The starting design is a 118-residue nanobody modelled against the clostridial sulfurtransferase TusE (possibly just one domain of it), where it sits on a mostly helical surface. All structures and effects here are computational: a prediction, not an assay, decides how each mutant fares.

Target: MLPPVEQREAIKAKAEQRGINLTEDHWRLIEVSYAYYQKHQTICTLRKLIKLSGLEKKRIYQLFPGNPIGEISQITGLPMPKEC

Starting nanobody: QVQLVESGGGLVQAGGSLRLSCAASRSDFGILDWGWYRQAPGKQRELVADIWDNGVTDYADSVKGRFTIARDNAKNTAYLQMNSLKPEDTAVYYCNALLRGILGDPLWGQGTQVTVSS

This is the structural model for those sequences.
Amino acid sequence: MLPPVEQREAIKAKAEQRGINLTEDHWRLIEVSYAYYQKHQTICTLRKLIKLSGLEKKRIYQLFPGNPIGEISQITGLPMPKEC
Amino acid sequence: QVQLVESGGGLVQAGGSLRLSCAASRSDFGILDWGWYRQAPGKQRELVADIWDNGVTDYADSVKGRFTIARDNAKNTAYLQMNSLKPEDTAVYYCNALLRGILGDPLWGQGTQVTVSS
């Protein structure tokens, strides 16, 4: 089953507003974050994002400079992680 | 529509083993993550184990060393091998799946009862 076009287009538009053109590596991180949220009701930490995506920390910061978890939250609407 | 069908539950003596299976009816995009959850009476549902498309697994502390999750992508099936079962493992076990390329809710199975007698 394909993802809703409107959902993907909305995320893409928000990323463009923030100066980010989404590539396949960006979508991998978005997909992992969204899936983690569905399981845990919180967005994953950077450590989990590295492990589950298979991308290195350096690459993740290249894709989402500054605060990768915060940038993903902004473009997806996923809530920011809460402390344990 | 993709449906998850669980099997392999039942009654087993303490110290015994069971193997749960969860089969997806179809998926053109594959499964990003398979998970097994359980819920005992009066308890909250808890994640027991999951396995991601890159092979990363995770286990609840209570089952580490006793349970093993595996996936067979060719059959769209996940397995939970449960060894050294204890009465506290008694619960309804649910599988779930997250589809690749879809930013949607997880798919859930109907649940299968596992009862471990002392």

Residues are numbered sequentially along each chain, not by an antibody scheme, and all mutations are in the binder.

In CDR2, the binder's Trp52 lies across target Val32, Ala35, Tyr36, Lys39 and Leu52. Binder Asp33 and Asp50 form salt bridges with target Lys39, Asp53 with target Arg28, and Asp58 with target Lys48. In CDR3, the Gly101 backbone hydrogen-bonds to target Glu31, while binder Leu103 rests against target Gln7 and Tyr34.

What happens when the starting design receives N54R in CDR2 and L103E in CDR3?

Prediction: The pair is predicted to weaken binding. Binder Arg54 meets target Gly54 but loses the hydrogen bond that asparagine made to the target's Leu52 backbone. Binder Glu103 leaves target Gln7 and Tyr34 for Pro4, Val5 and a salt bridge with Arg8. The new contacts apparently do not repay those lost, though either mutation could be responsible.

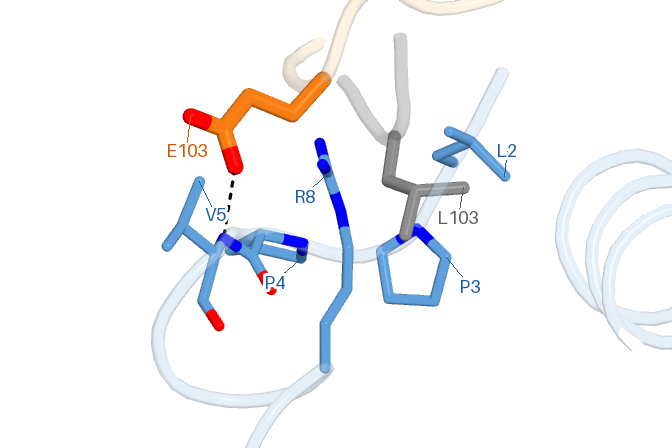
L103E near target Pro4, Val5 and Arg8, with the old binder laid onto the new pose, the old side chain gray, the new one orange and target residues blue. Here and below, any dashes link polar atoms that lie close in one sampled model; the description keeps to bonds found in a majority of the models.

How does the starting design respond to V56L in CDR2 with P106D in CDR3?

Prediction: Computed binding goes down. Binder Leu56 touches target Lys51 and Leu52 just as valine did, and binder Asp106 hydrogen-bonds to target Gln38, which proline only grazed. The contacts do not explain the decline.

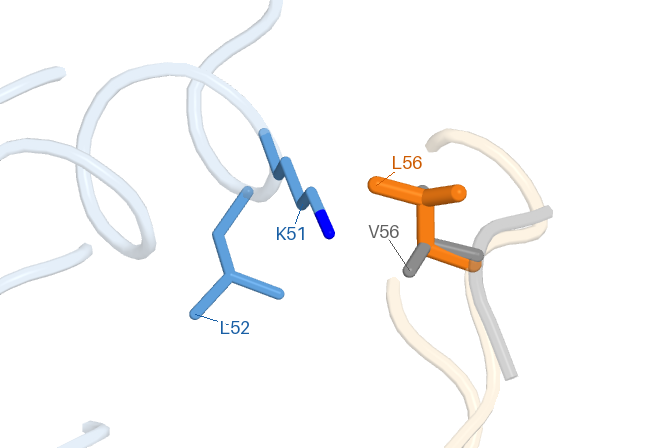
V56L beside target Lys51 and Leu52.

What does L32F, in CDR1, do on its own?

Prediction: It is computed to be unfavorable. Leucine touched only target Glu31, whereas the ring also reaches target Arg28, Val32 and Ala35. However, binder Gly101 loses its backbone hydrogen bond to Glu31, suggesting that the extra bulk disturbs neighboring CDR3.

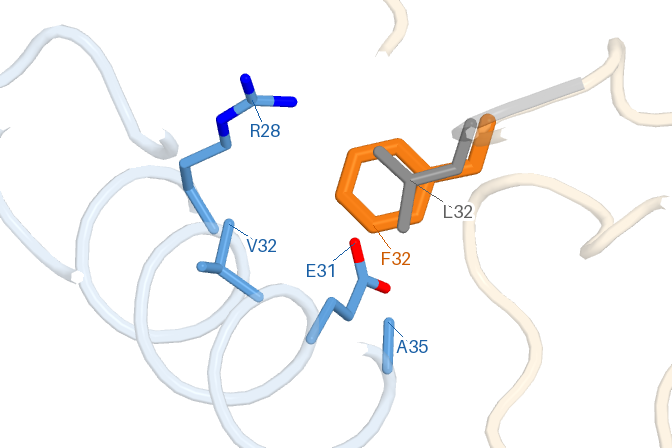
L32F with target Arg28, Glu31, Val32 and Ala35.

What is the effect of D53S in CDR2 together with I102V in CDR3?

Prediction: The mutant is predicted to impair binding severely, and it cannot be placed reliably on the target. Binder Asp53 had a salt bridge with target Arg28, while binder Ile102 merely brushed target Met1. Losing the charge pair is the likelier cause, but it is not tested alone.

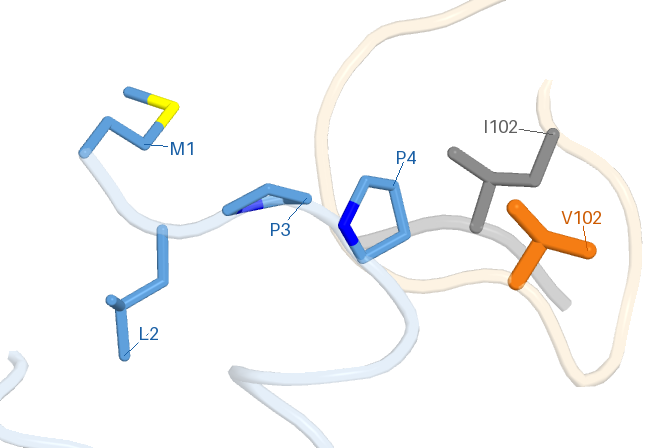
I102V near target Met1, Leu2, Pro3 and Pro4.

What about D53Y combined with R100K in CDR3?

Prediction: Computed binding falls steeply, and the pose is again uncertain. Lysine retains the positive charge that binder Arg100 held near target Arg28, while tyrosine cannot replace the Asp53 salt bridge. Both mutants lacking Asp53 fare badly, which suggests that this acid helps position the nanobody.

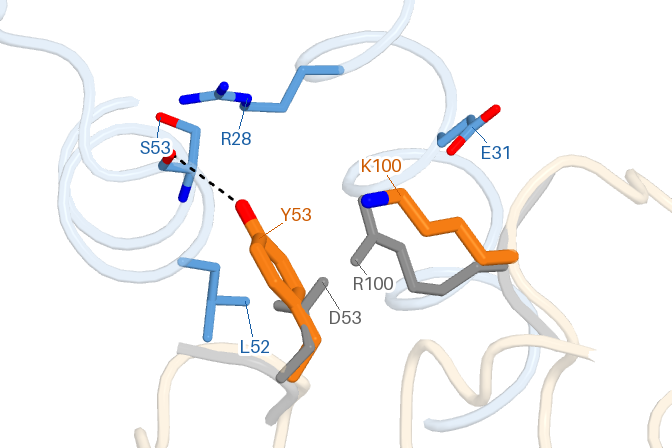
D53Y and R100K with target Arg28, Glu31, Leu52 and Ser53.

How does L98I, in CDR3, compare with the starting design?

Prediction: It is predicted to strengthen binding and becomes the best design so far. Both side chains lie against target Ala35 and Lys39, so the contacts offer no explanation. Isoleucine branches closer to the backbone, which might subtly change how the loop sits.

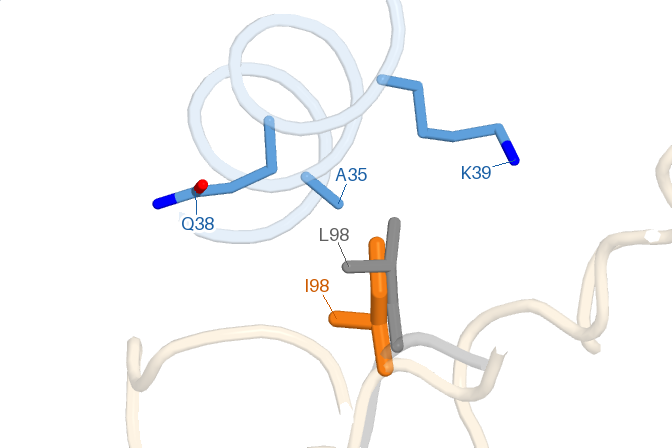
L98I beside target Ala35, Gln38 and Lys39.

With Ile98 in place, what follows from D28V in CDR1 and I102S in CDR3?

Prediction: The calculation favors the pair, and both are carried forward. Binder position 28 makes no lasting contact before or after. Binder Ser102 gives up isoleucine's contact with target Pro4 and only skims target Glu31. Meanwhile, the binder's Leu103 gains a backbone hydrogen bond to Glu31, and its Ile98 shifts from target Lys39 to Gln38. CDR3 may be settling more comfortably, but neither mutation can claim the credit alone.

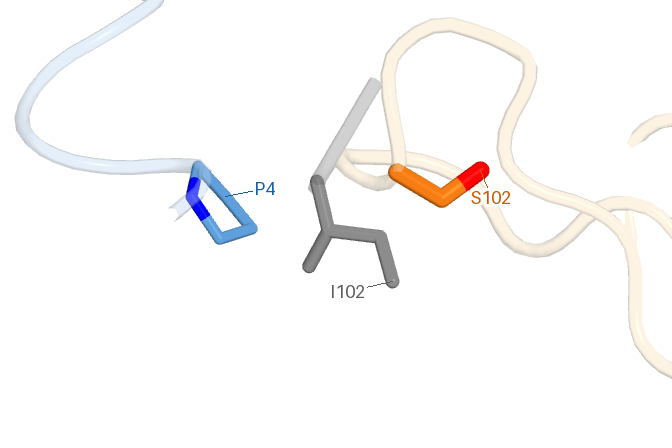
I102S near target Pro4.

What if I98G removes that position's side chain from the best design so far?

Prediction: Computed binding is about the same, and Ile98 stays. Glycine loses the contacts with target Ala35 and Gln38. The binder's Leu103 also loses its hydrogen bond to target Glu31, and its Pro106 no longer rests on Gln38. These contacts seem dispensable here, so the earlier gain from isoleucine is hard to attribute to packing.

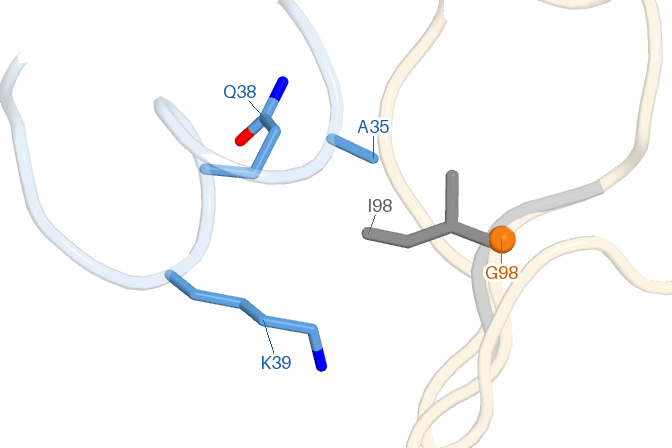
I98G with target Ala35, Gln38 and Lys39.

How does W52F, a smaller aromatic in CDR2, fare?

Prediction: It is computed to be roughly neutral and is not adopted. Binder Phe52 still covers target Val32, Ala35 and Leu52 but lets go of Lys39, while framework Tyr37 gains a hydrogen bond to target Gln38. A single ring appears sufficient for this hydrophobic patch.

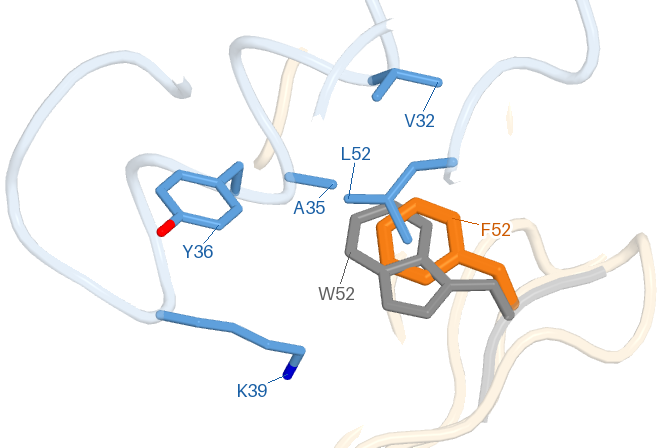
W52F against target Val32, Ala35, Tyr36, Lys39 and Leu52.

What does G101S do in CDR3?

Prediction: It is strongly disfavored by the calculation. Binder Ser101 loses glycine's backbone hydrogen bond to target Glu31 and only brushes target Arg8. Binder Leu103 also comes away from target Gln7 and Arg8, and a new salt bridge from binder Arg100 to Glu31 does not compensate. The loop probably needs glycine's small size or backbone freedom.

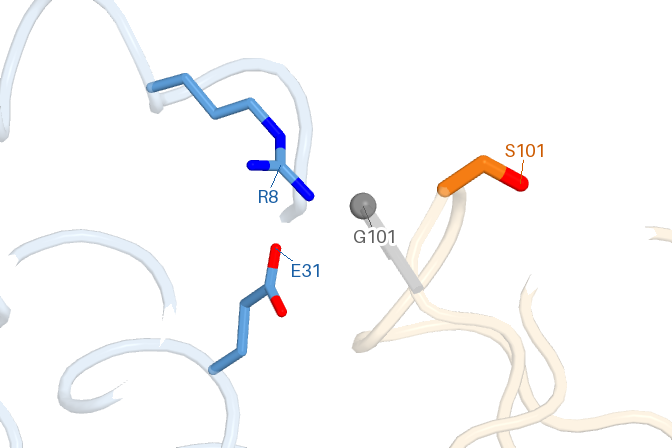
G101S near target Arg8 and Glu31.

And if G101S is paired with S102R?

Prediction: This too is predicted to weaken binding relative to the best design so far, though less drastically. Neither new residue holds on to the target. Binder Arg100 again pairs with target Glu31, but positions 101 and 103 lose their backbone hydrogen bonds to it, and binder Leu103 leaves target Gln7 and Arg8. The contacts do not show why arginine softens the loss.

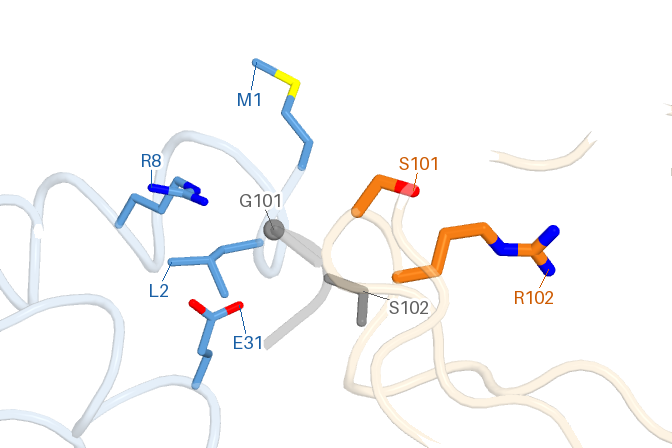
G101S and S102R with target Met1, Leu2, Arg8 and Glu31.

What results from swapping one CDR3 isomer for another with L103I?

Prediction: The swap is computed to be unfavorable. Binder Ile103 keeps target Gln7, Glu31 and Tyr34 and adds Trp27, but loses Arg8 and the backbone hydrogen bond to Glu31. That bond also vanished with I98G at no clear cost, so leucine's shape may matter more than the bond.

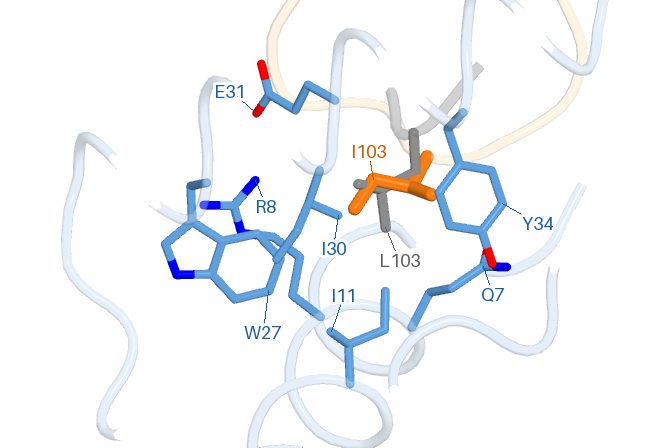
L103I among target Gln7, Arg8, Ile11, Trp27, Ile30, Glu31 and Tyr34.

How does the design respond to D33N in CDR1 with S102I in CDR3?

Prediction: Computed binding hardly moves, and the pair is set aside. Binder Asn33 replaces the salt bridge to target Lys39 with a hydrogen bond. The restored binder Ile102 touches target Pro4 again, while binder Leu103 loses its hydrogen bond to target Glu31. Unless the two effects cancel, a neutral partner at position 33 suits Lys39 about as well as an acid.

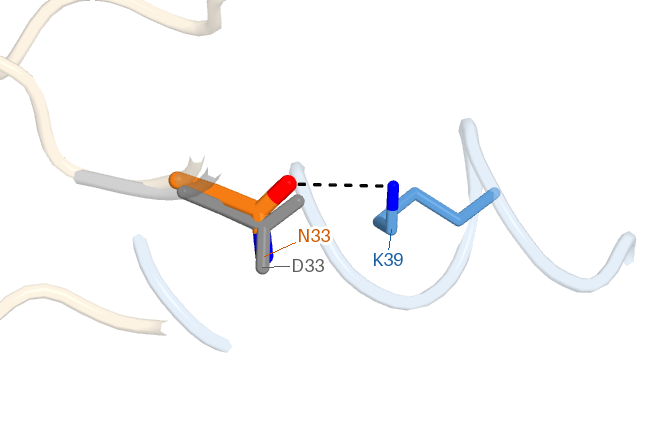
D33N beside target Lys39.

What comes of D58T in CDR2 with P106G in CDR3?

Prediction: Together they are predicted to impair binding. Binder Asp58 had only a glancing contact with target Lys48 by this stage, and binder Pro106 rested on target Gln38. Neither replacement keeps its contact, and the binder's Leu103 loses its bond to target Glu31. A floppier CDR3 or the missing negative charge could account for the result.

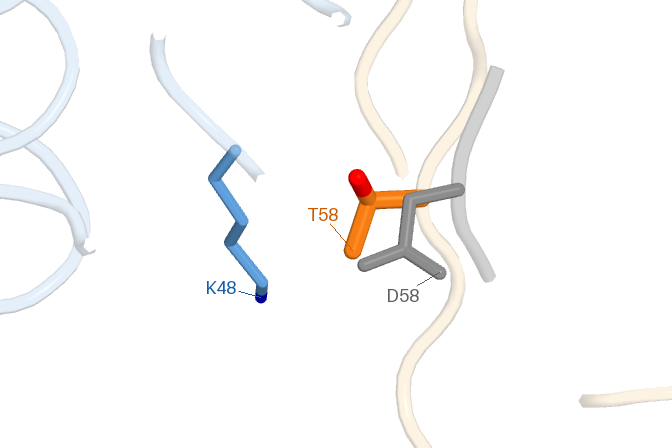
D58T near target Lys48.

What happens with two larger CDR3 residues, G104W and P106L?

Prediction: Computed binding drops sharply. Where glycine only skimmed the surface, binder Trp104 reaches target Pro4, Gln7, Ile11 and Tyr34, with hydrogen bonds to Tyr34 and Gln38. Binder Leu106 keeps proline's contact with Gln38. Yet binder Gly101 loses its bond to target Glu31 and binder Leu103 leaves Gln7, so the added bulk may displace the loop.

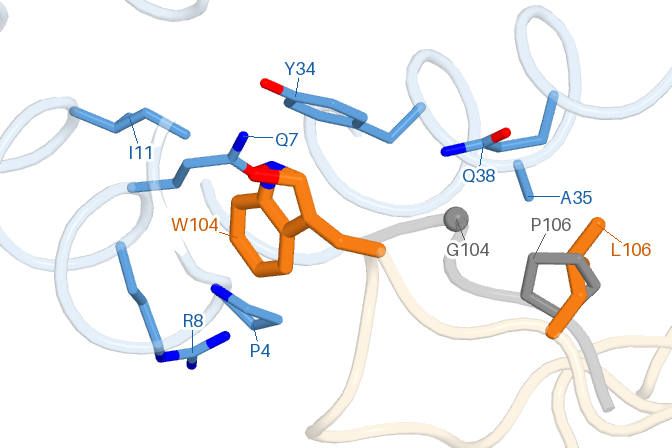
G104W and P106L with target Pro4, Gln7, Arg8, Ile11, Tyr34, Ala35 and Gln38.

How does D33N fare when its partner is R100L?

Prediction: This pair is predicted to improve binding and becomes the best design so far. Binder Asn33 again hydrogen-bonds to target Lys39, and binder Trp52 trades Lys39 for target Tyr36. Binder Leu100 lies against target Glu31 and removes the positive charge that sat near target Arg28. Since D33N brought no gain in its earlier pairing, relief of that repulsion is a plausible cause, although R100L is not tested alone.

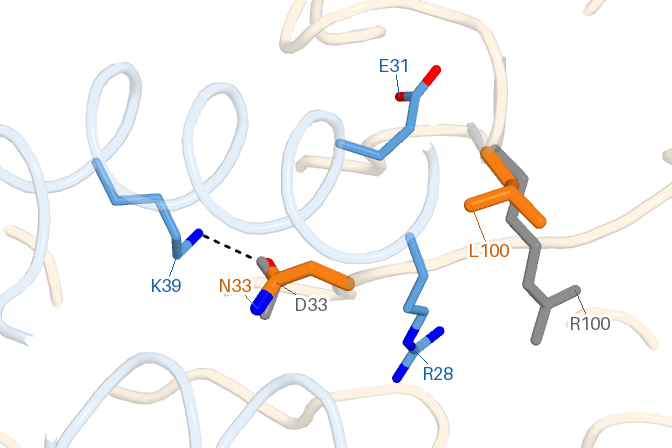
D33N and R100L with target Arg28, Glu31 and Lys39.

On this background, what do W52F and D58P do in CDR2?

Prediction: They are disfavored by the calculation. Binder Phe52 keeps tryptophan's contacts, and binder Pro58 exchanges a faint contact with target Lys48 for target Tyr36 and Leu52. Binder Tyr37 loses a hydrogen bond to target Lys39, while binder Asp50 gains one to target His40. W52F was neutral earlier, so suspicion falls on proline's backbone constraint or the lost acid.

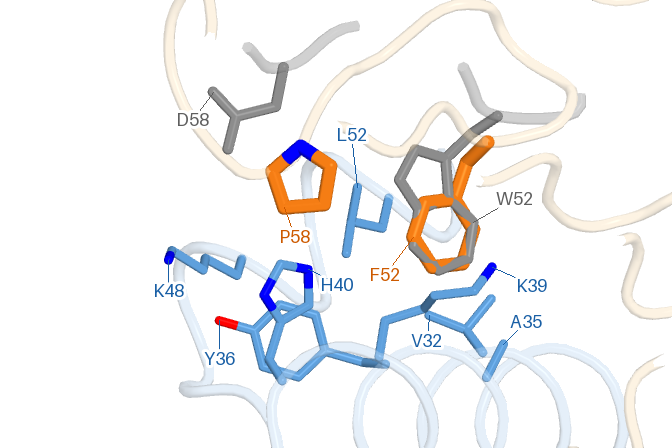
W52F and D58P with target Val32, Ala35, Tyr36, Lys39, His40, Lys48 and Leu52.

The best design overall carries D28V, D33N, L98I, R100L and I102S. It has a confidently modelled interface and is predicted to bind far better than the start.

Final nanobody: QVQLVESGGGLVQAGGSLRLSCAASRSVFGILNWGWYRQAPGKQRELVADIWDNGVTDYADSVKGRFTIARDNAKNTAYLQMNSLKPEDTAVYYCNAILLGSLGDPLWGQGTQVTVSS

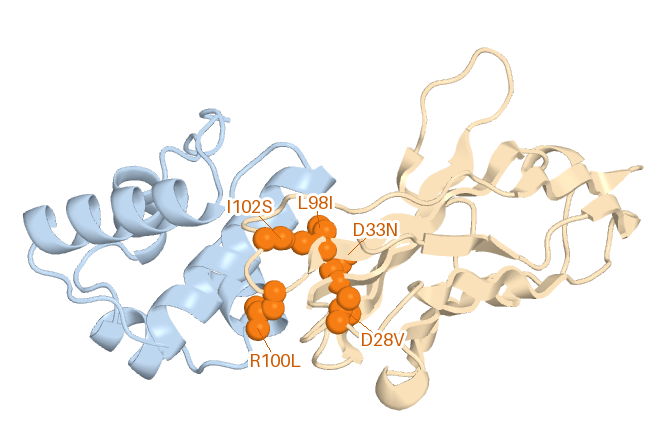
The final complex, with the target pale blue, the binder pale orange and side chains that differ from the start as orange spheres.

For this target, the predictions favor an aromatic residue at binder position 52, covering target Val32, Ala35, Tyr36 and Leu52. Beside it, the favored design keeps Asn54 and Val56 against target Lys51 and Leu52, and Asp53 paired with target Arg28. Target Lys39 accepts either aspartate or asparagine at binder position 33.

In CDR3, the predictions favor Gly101 with its backbone bonded to target Glu31, and Leu103 against target Gln7, Arg8 and Tyr34. Isoleucine is preferred to leucine at binder position 98, though glycine is tolerated. With less certainty, because the evidence comes from double mutants, they favor an uncharged Leu100 near target Arg28 and Glu31, and retaining the binder's Asp58, Gly104 and Pro106.

The changes to avoid are replacing Gly101, losing the acid at position 53, and adding bulky rings at position 32 or probably 104. Those rings touch more of the target, but both come with the loss of the Gly101 hydrogen bond and weaker predicted binding.